The binder covered a stretch of β-sheet on holo-[acyl-carrier-protein] synthase from Actinomycetota. Valines, leucines and a tyrosine made up the middle of this surface, with histidines, serines and charged residues around its edges.

Target sequence: MSGAVVLGVGVDLVHVPSFEQQLELAGSRFAGVFTPGERRDVADRAAGHGGGSGRHLAVRWAAKEALVKAWSASLFGEPPVMGDEALRQVEVVCDAWGRPRLRLLGAVATHLPDVETHLSLAHDADHALAYVLLTH

The starting design was a helical minibinder of 91 residues: SAWIARAEAQYRKVRAAGSDSEAAAEMKALLDILSVDDSELSEEERAAKRRFYRGLFDVLVQLLEEVLQAGPGPEEALRIAQRFWESVLSQ

Predicted structure:
Amino acid sequence: MSGAVVLGVGVDLVHVPSFEQQLELAGSRFAGVFTPGERRDVADRAAGHGGGSGRHLAVRWAAKEALVKAWSASLFGEPPVMGDEALRQVEVVCDAWGRPRLRLLGAVATHLPDVETHLSLAHDADHALAYVLLTH
Amino acid sequence: SAWIARAEAQYRKVRAAGSDSEAAAEMKALLDILSVDDSELSEEERAAKRRFYRGLFDVLVQLLEEVLQAGPGPEEALRIAQRFWESVLSQ
């Protein structure tokens, strides 16, 4: 019950068909961004619904980008700390009921040690959306 | 480009909306315009598409920030923002 201080806000919106096309064209770039845990979770969700994994990856991409945008917003007036390597160090994890959270890894975790992350994800067939709040 | 002009006009309607329900409808209409396959767009049109998505990100961020300033904690503010997005998708 503390007065949480908002450090930064990030949003990302992904057009799922465009993202799926990019996965096919530049697969090594996007493949390196998703953690083994994320790939297992996405594979499990795709198998359960009989569809491809692309939309599940798109929403996780949106979450990673939203975190980086929220972090960037918290650094207004300061140089960026990390480049695109940050994306692989932001992991979407889900509980047994599918509720998502962010887990910060590696250097990202080191740079954000006392920060709470708040995540909201949604998607339909065409778009995936992620909101991230960073609080202190 | 006629596509860019159409998207620009629709983006202006999003920014000019006077209610949440009008904003949701106008945002859905813009998303429909932007959903064109990149292979059908010129490089100029692809750059414009990226610009319009960035504009939409800004609108969604502004909405969430306004909700946060109204007093709900972070989790409730996210639920409110999520419901707005669901309204967009239901158009």
């Amino acid at each position: 019950m503390s007065g949480a201080v908002v450090l930064g806000v990030g949003v990302d919106l992904v057009h799922v068909p465009s993202f799926e096309q990019q996965l096919e064209l530049a697969g090594s770039r996007f493949a390196g961004v998703f953690t083994p845990g994320e790939r297992r979770d996405v594979a499990d969700r795709a198998a359960g619904h009989g569809g491809g994994s692309g939309r599940h990856l798109a929403v996780r991409w949106a979450a990673k980008e939203a975190l980086v945008k929220a972090w960037s917003a918290s650094l207004f007036g300061e140089p960026p700390v990390m480049g695109d390597e940050a994306l692989r160090q932001v992991e979407v994890v889900c509980d047994a009921w599918g509720r998502p959270r962010l887990r910060l890894l590696g250097a990202v975790a080191t740079h954000l040690p006392d920060v709470e992350t708040h995540l909201s994800l949604a998607h339909d067939a065409d778009h995936a959306l992620a909101y991230v709040l960073l609080t202190h | 480009s006629a596509w860019i002009a159409r998207a620009e006009a629709q983006y202006r309607k999003v920014r000019a909306a006077g209610s949440d329900s009008e904003a949701a409808a106008e945002m859905k209409a813009l998303l429909d315009i932007l959903s064109v396959d990149d292979s059908e767009l010129s490089e100029e049109e692809r750059a414009a598409k990226r610009r319009f998505y960035r504009g939409l990100f800004d609108v969604l961020v502004q909405l969430l920030e306004e909700v946060l300033q109204a007093g709900p904690g972070p989790e409730e503010a996210l639920r409110i923002a999520q419901r707005f997005w669901e309204s967009v998708l239901s158009q």

Its third and fourth helices lay against the sheet and supplied most of the interface. All structures and binding outcomes described here were computed, and none was measured in an experiment.

## Variant 1: Leu60Phe

The predicted verdict on Leu60Phe was much worse binding than the starting design. Leu60, in the binder's third helix, had rested against the target's Val11. With phenylalanine there, the binder could not be placed reliably, so there were no new contacts to interpret. The rigid ring may have been too bulky for the space between helix and sheet. Leucine stayed.

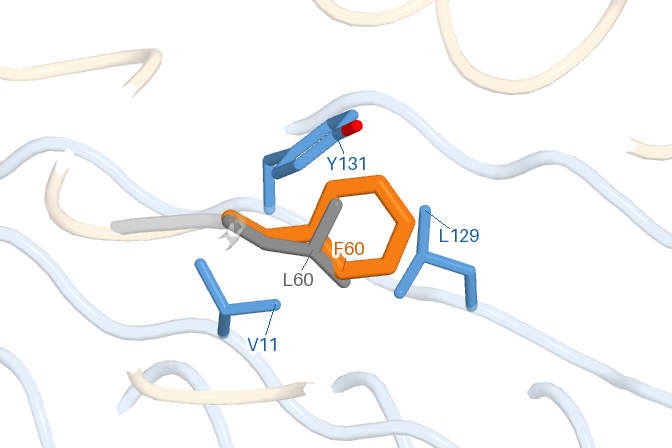
Leu60Phe, with the old side chain in gray, the new one in orange, and the target's Val11, Leu129 and Tyr131 in blue. Dashes in these pictures mark polar contacts in a single prediction; the text follows the consensus of the predictions, so the two can differ.

## Variant 2: Val61Ala

Introduced into the starting design, Val61Ala produced a large gain in predicted binding. Alanine at this third-helix position touched the target's Val11, just as valine had. The new contacts appeared farther away: binder Asp38 hydrogen-bonded to target Ser18, and binder Lys49 both lay against and hydrogen-bonded to target His15. The smaller side chain, which also suits a helix better, probably let the binder settle more favorably along the sheet. This became the best design so far.

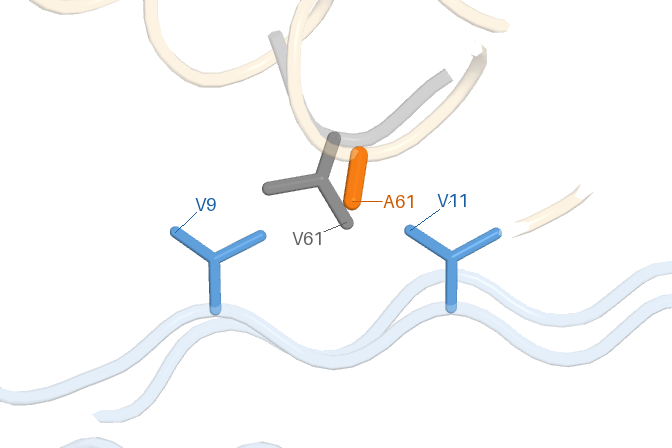
Val61Ala beside the target's Val9 and Val11.

## Variant 3: Tyr53His

With Tyr53His, the binder was predicted to grip far less well than the best design so far. From the third helix, Tyr53 had contacted the target's Leu13, His15 and His127, with a hydrogen bond to the last. Histidine only grazed Leu13 and His15, and binder Lys49 also lost its hold on target His15. The shorter side chain apparently could not span this patch as the phenol ring had, and tyrosine was kept.

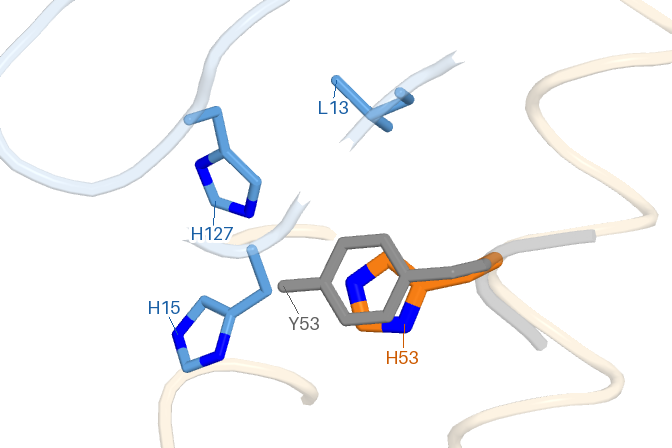
Tyr53His with the target's Leu13, His15 and His127.

## Variant 4: Pro74Leu

Pro74Leu pointed to a large loss of predicted affinity. Pro74, early in the binder's fourth helix, had sat against the target's His118 and Thr135. The leucine variant gave no dependable arrangement of the complex, which left the cause uncertain. Proline's compact ring may have fitted where leucine could not, or its constrained backbone may have helped position the helix. The change was dropped.

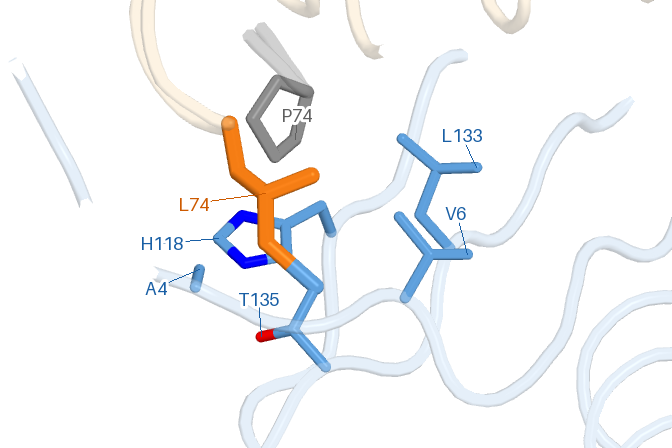
Pro74Leu among the target's Ala4, Val6, His118, Leu133 and Thr135.

## Variant 5: Phe57Glu

For Phe57Glu, the computed verdict was improved binding. The phenylalanine, in the binder's third helix, had lain against the target's Val11, Asp12 and Lys69, a rather polar setting for a hydrophobic ring. Glutamate still touched Val11 and Asp12, made a salt bridge with Lys69, and reached target Leu13, hydrogen-bonding to its backbone. These interactions seem to have outweighed the cost of bringing a negative charge close to Asp12. The best design so far now carried both Ala61 and Glu57.

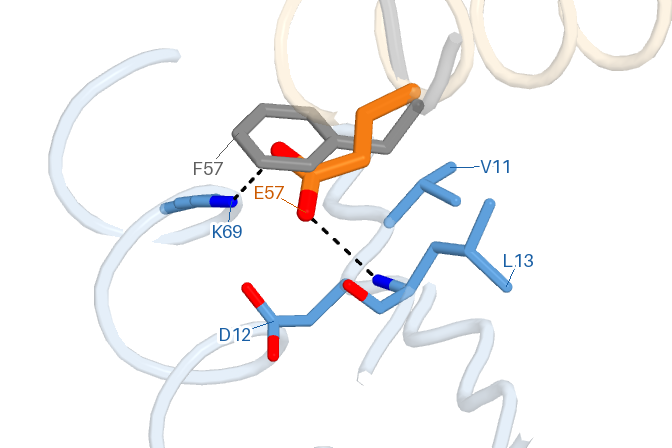
Phe57Glu with the target's Val11, Asp12, Leu13 and Lys69.

## Variant 6: Val36Ile

Added to the best design so far, Val36Ile produced no net change in predicted binding. Val36 lay in a binder loop and only brushed the target's His15, and isoleucine did the same. An extra carbon this far out presumably buried little more surface, and valine remained.

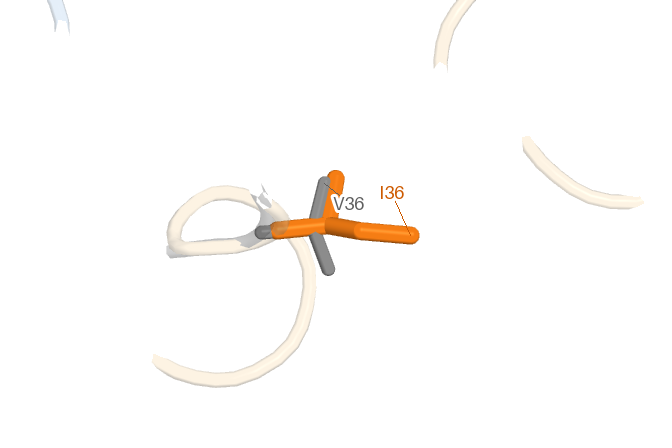
Val36Ile, with no target residue near enough to be drawn.

## Variant 7: Glu65Phe

With Glu65Phe, the modelled grip on the target was about the same. Glu65, in the binder's third helix, had leaned on the target's Val9, whereas phenylalanine found no lasting partner. The lost contact therefore seemed to matter little. The change was not carried forward.

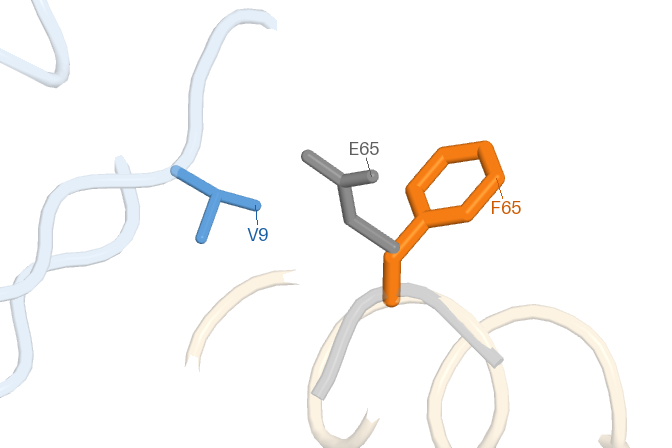
Glu65Phe near the target's Val9.

## Variant 8: Lys49Tyr

Lys49Tyr looked neutral for predicted affinity. From the third helix, tyrosine preserved lysine's hydrogen bonds to the target's His15 and Ser18, though not its packing against His15. Elsewhere, the backbone of binder Ala81 gained a hydrogen bond to target Tyr131, and binder Trp85 met target His127. Together these shifts gave no clear advantage, so lysine stayed.

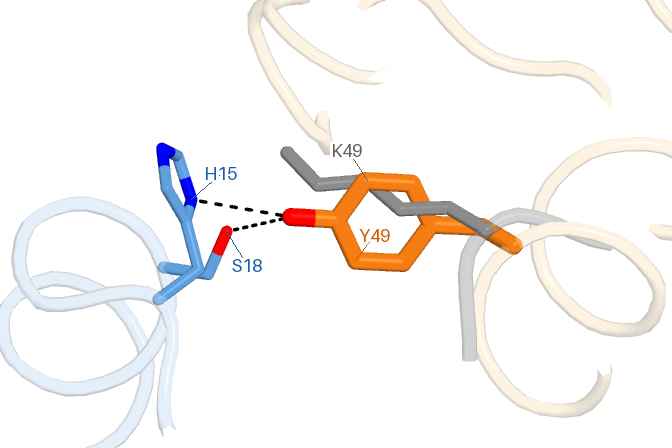
Lys49Tyr with the target's His15 and Ser18.

## Variant 9: Gln82Met

Predicted binding held steady with Gln82Met. Gln82, in the binder's fourth helix, had hydrogen-bonded to the target's Ser120. Methionine instead stretched across target Ser120, Leu121, Ala122, Leu129 and Tyr131. Binder Arg54 also gained a hydrogen bond to the backbone of target Leu13, and binder Leu60 reached target Tyr131. The contacts did not explain why this broader footprint brought no benefit. Glutamine was retained.

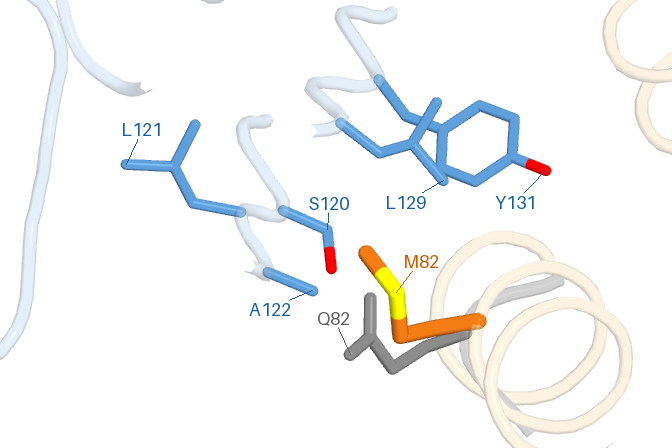
Gln82Met with the target's Ser120, Leu121, Ala122, Leu129 and Tyr131.

## Variant 10: Ala81Gly

Introducing Ala81Gly left computed binding essentially where it was. The alanine methyl, on the binder's fourth helix, had touched the target's Tyr131, while glycine engaged the same residue through a backbone hydrogen bond. One small interaction may have compensated for the other. Alanine was kept.

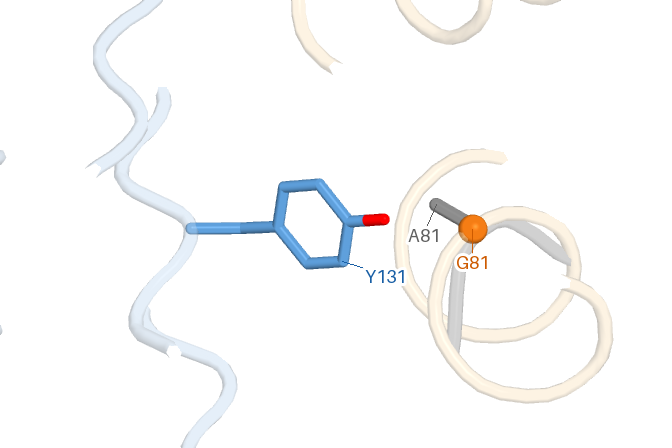
Ala81Gly beside the target's Tyr131.

## Variant 11: Lys49Asn

With Lys49Asn, the binder was expected to hold the target about as well as the best design so far. The shorter asparagine gave up lysine's hydrogen bonds to target His15 and Ser18, and binder Asp37 lost its bond to target Gln21. New hydrogen bonds joined binder Ser35 to target His15 and binder Arg54 to the backbone of target Leu13. Either these made up the difference, or the lost bonds had been worth little. The variant was set aside.

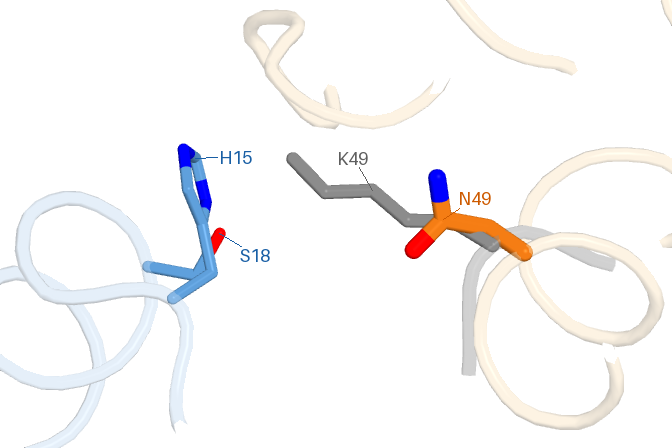
Lys49Asn with the target's His15 and Ser18.

## Variant 12: Lys49Leu

Lys49Leu signalled no real shift in predicted affinity. Leucine could not replace the hydrogen bonds to the target's His15 and Ser18 and made no persistent contact of its own. Binder Asp37 again let go of target Gln21, while the backbone of binder Ala81 bonded to target Tyr131. Lysine's bonds looked dispensable, perhaps because water competes well at the edge of an interface, but leucine offered no gain and was not adopted.

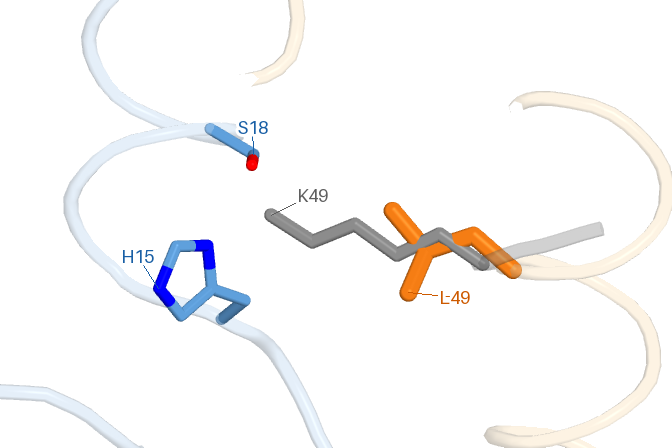
Lys49Leu shown with the target's His15 and Ser18.

## Variant 13: Glu57Asp

The verdict on Glu57Asp was steady binding in the prediction. Aspartate kept the salt bridge to the target's Lys69 and the hydrogen bond to its Leu13 backbone, and it remained close to target Asp12, although it no longer packed against Leu13. On the binder's fourth helix, Ala81 gained a backbone bond to target Tyr131, Trp85 met target His127, and Glu75 lost its packing on target His118. The carboxylate appeared to matter more than the length of the side chain. Glutamate stayed.

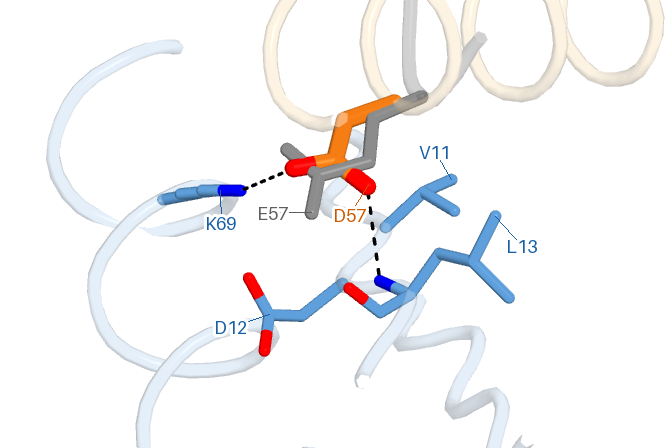
Glu57Asp with the target's Val11, Asp12, Leu13 and Lys69.

## Variant 14: Glu65Ile

Placed in the best design so far, Glu65Ile made no net difference to modelled binding. Isoleucine touched the target's Val9, as glutamate had. Since phenylalanine had lost that contact without penalty, this binder position probably contributed little, whether charged or hydrophobic. Glutamate was left in place.

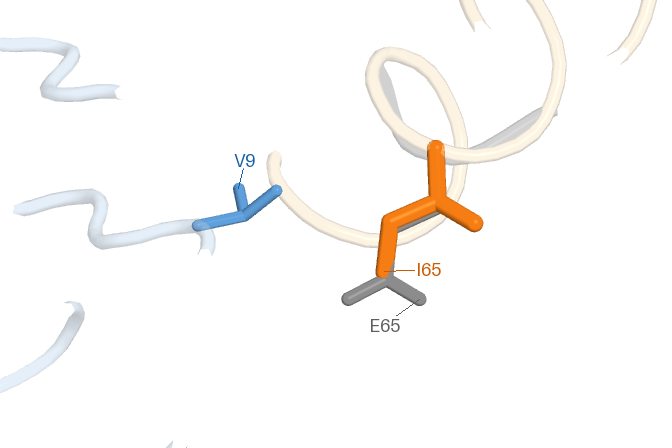
Glu65Ile beside the target's Val9.

## Variant 15: Leu64Ile

With Leu64Ile, the predicted grip was much the same. Leu64, in the binder's third helix, had nestled against the target's Val9, Tyr131 and Leu133, and isoleucine kept all but Leu133. Binder Ala61 also slipped off target Val11, while the backbone of binder Ala81 bonded to target Tyr131. A hydrophobic side chain of equal size seemed sufficient despite its different branching. Leucine remained.

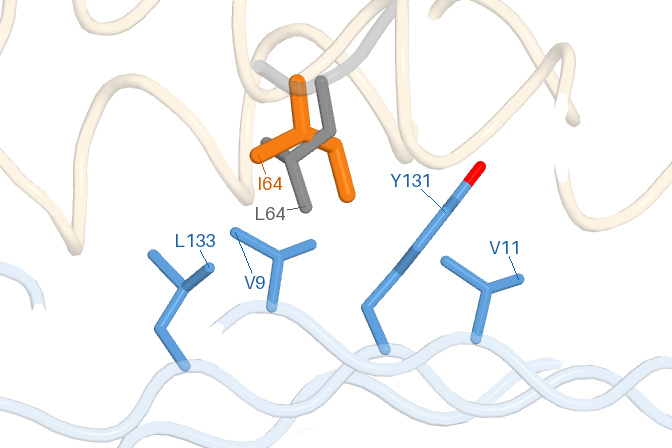
Leu64Ile among the target's Val9, Val11, Tyr131 and Leu133.

## Variant 16: Lys49Ile

Lys49Ile registered as neutral for computed affinity. Like leucine, isoleucine lost the bonds to the target's His15 and Ser18 and settled on no other partner. Binder Asp37 again lost its bond to target Gln21, and the backbone of binder Ala81 gained one to target Tyr131. This supported the view that position 49 bore little of the load, and the change was not kept.

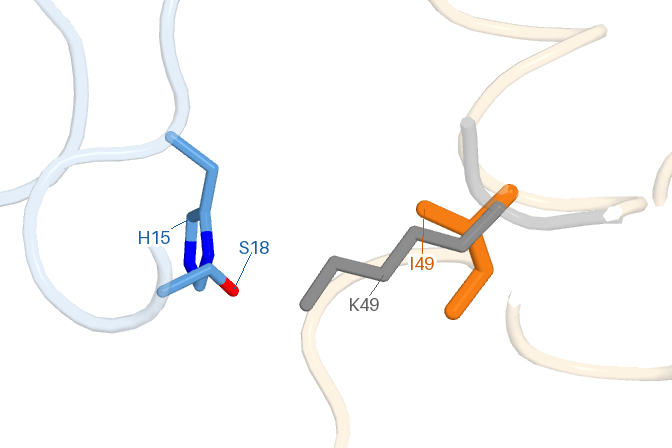
Lys49Ile with the target's His15 and Ser18.

## Variant 17: Gln82Asn

Binding was predicted to stay level with Gln82Asn. One carbon shorter than glutamine, asparagine lost the hydrogen bond to the target's Ser120 and only skimmed target Ser120, Ala122 and Tyr131. Taken with the methionine variant, this suggested that neither the bond nor extra packing was decisive here. Glutamine stayed.

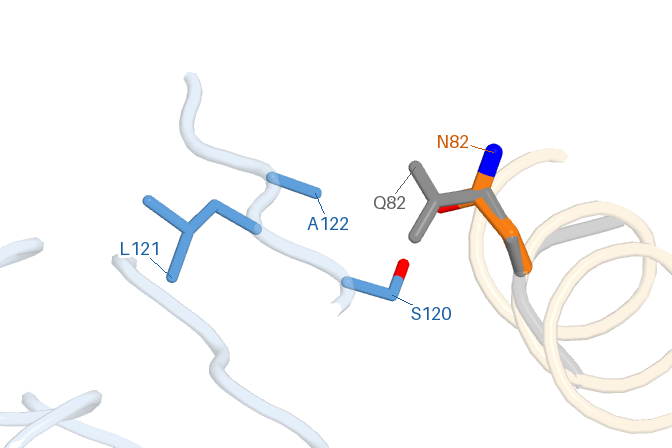
Gln82Asn with the target's Ser120, Leu121 and Ala122.

## The final design

The best design overall combined Val61Ala and Phe57Glu. Its interface was modelled with confidence, and it was predicted to bind far better than the start.

Final sequence: SAWIARAEAQYRKVRAAGSDSEAAAEMKALLDILSVDDSELSEEERAAKRRFYRGLEDVLAQLLEEVLQAGPGPEEALRIAQRFWESVLSQ

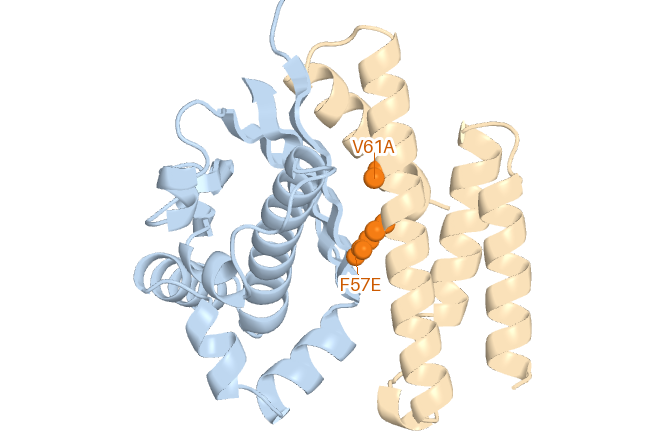
The whole final complex, with the target in pale blue, the binder in pale orange, and the side chains from Val61Ala and Phe57Glu as orange spheres.

## What this target wants from a binder

The predictions favored a closely fitted hydrophobic face over the sheet. Binder Leu60 and Ala61 covered target Val11, while binder Leu64, Leu68 and Leu78 covered the patch around target Tyr131 and Leu133, and binder Trp85 lay on target Leu13 and Leu129. Positions 68, 78 and 85 were never varied, so their importance rested on contacts alone. Position 61 did much better with alanine than valine, and position 64 accepted leucine or isoleucine.

Around that core, the predictions favored tyrosine at binder position 53, reaching to target His127, and proline at 74, against target His118 and Thr135. At 57 they preferred a carboxylate, either glutamate or aspartate, paired with the target's Lys69 and Leu13 backbone.

The choices to avoid were phenylalanine at 60, histidine at 53 and leucine at 74, each of which sharply lowered predicted binding. Binder positions 36, 49, 65, 81 and 82 tolerated the changes tried but rewarded none, even when a change added contacts.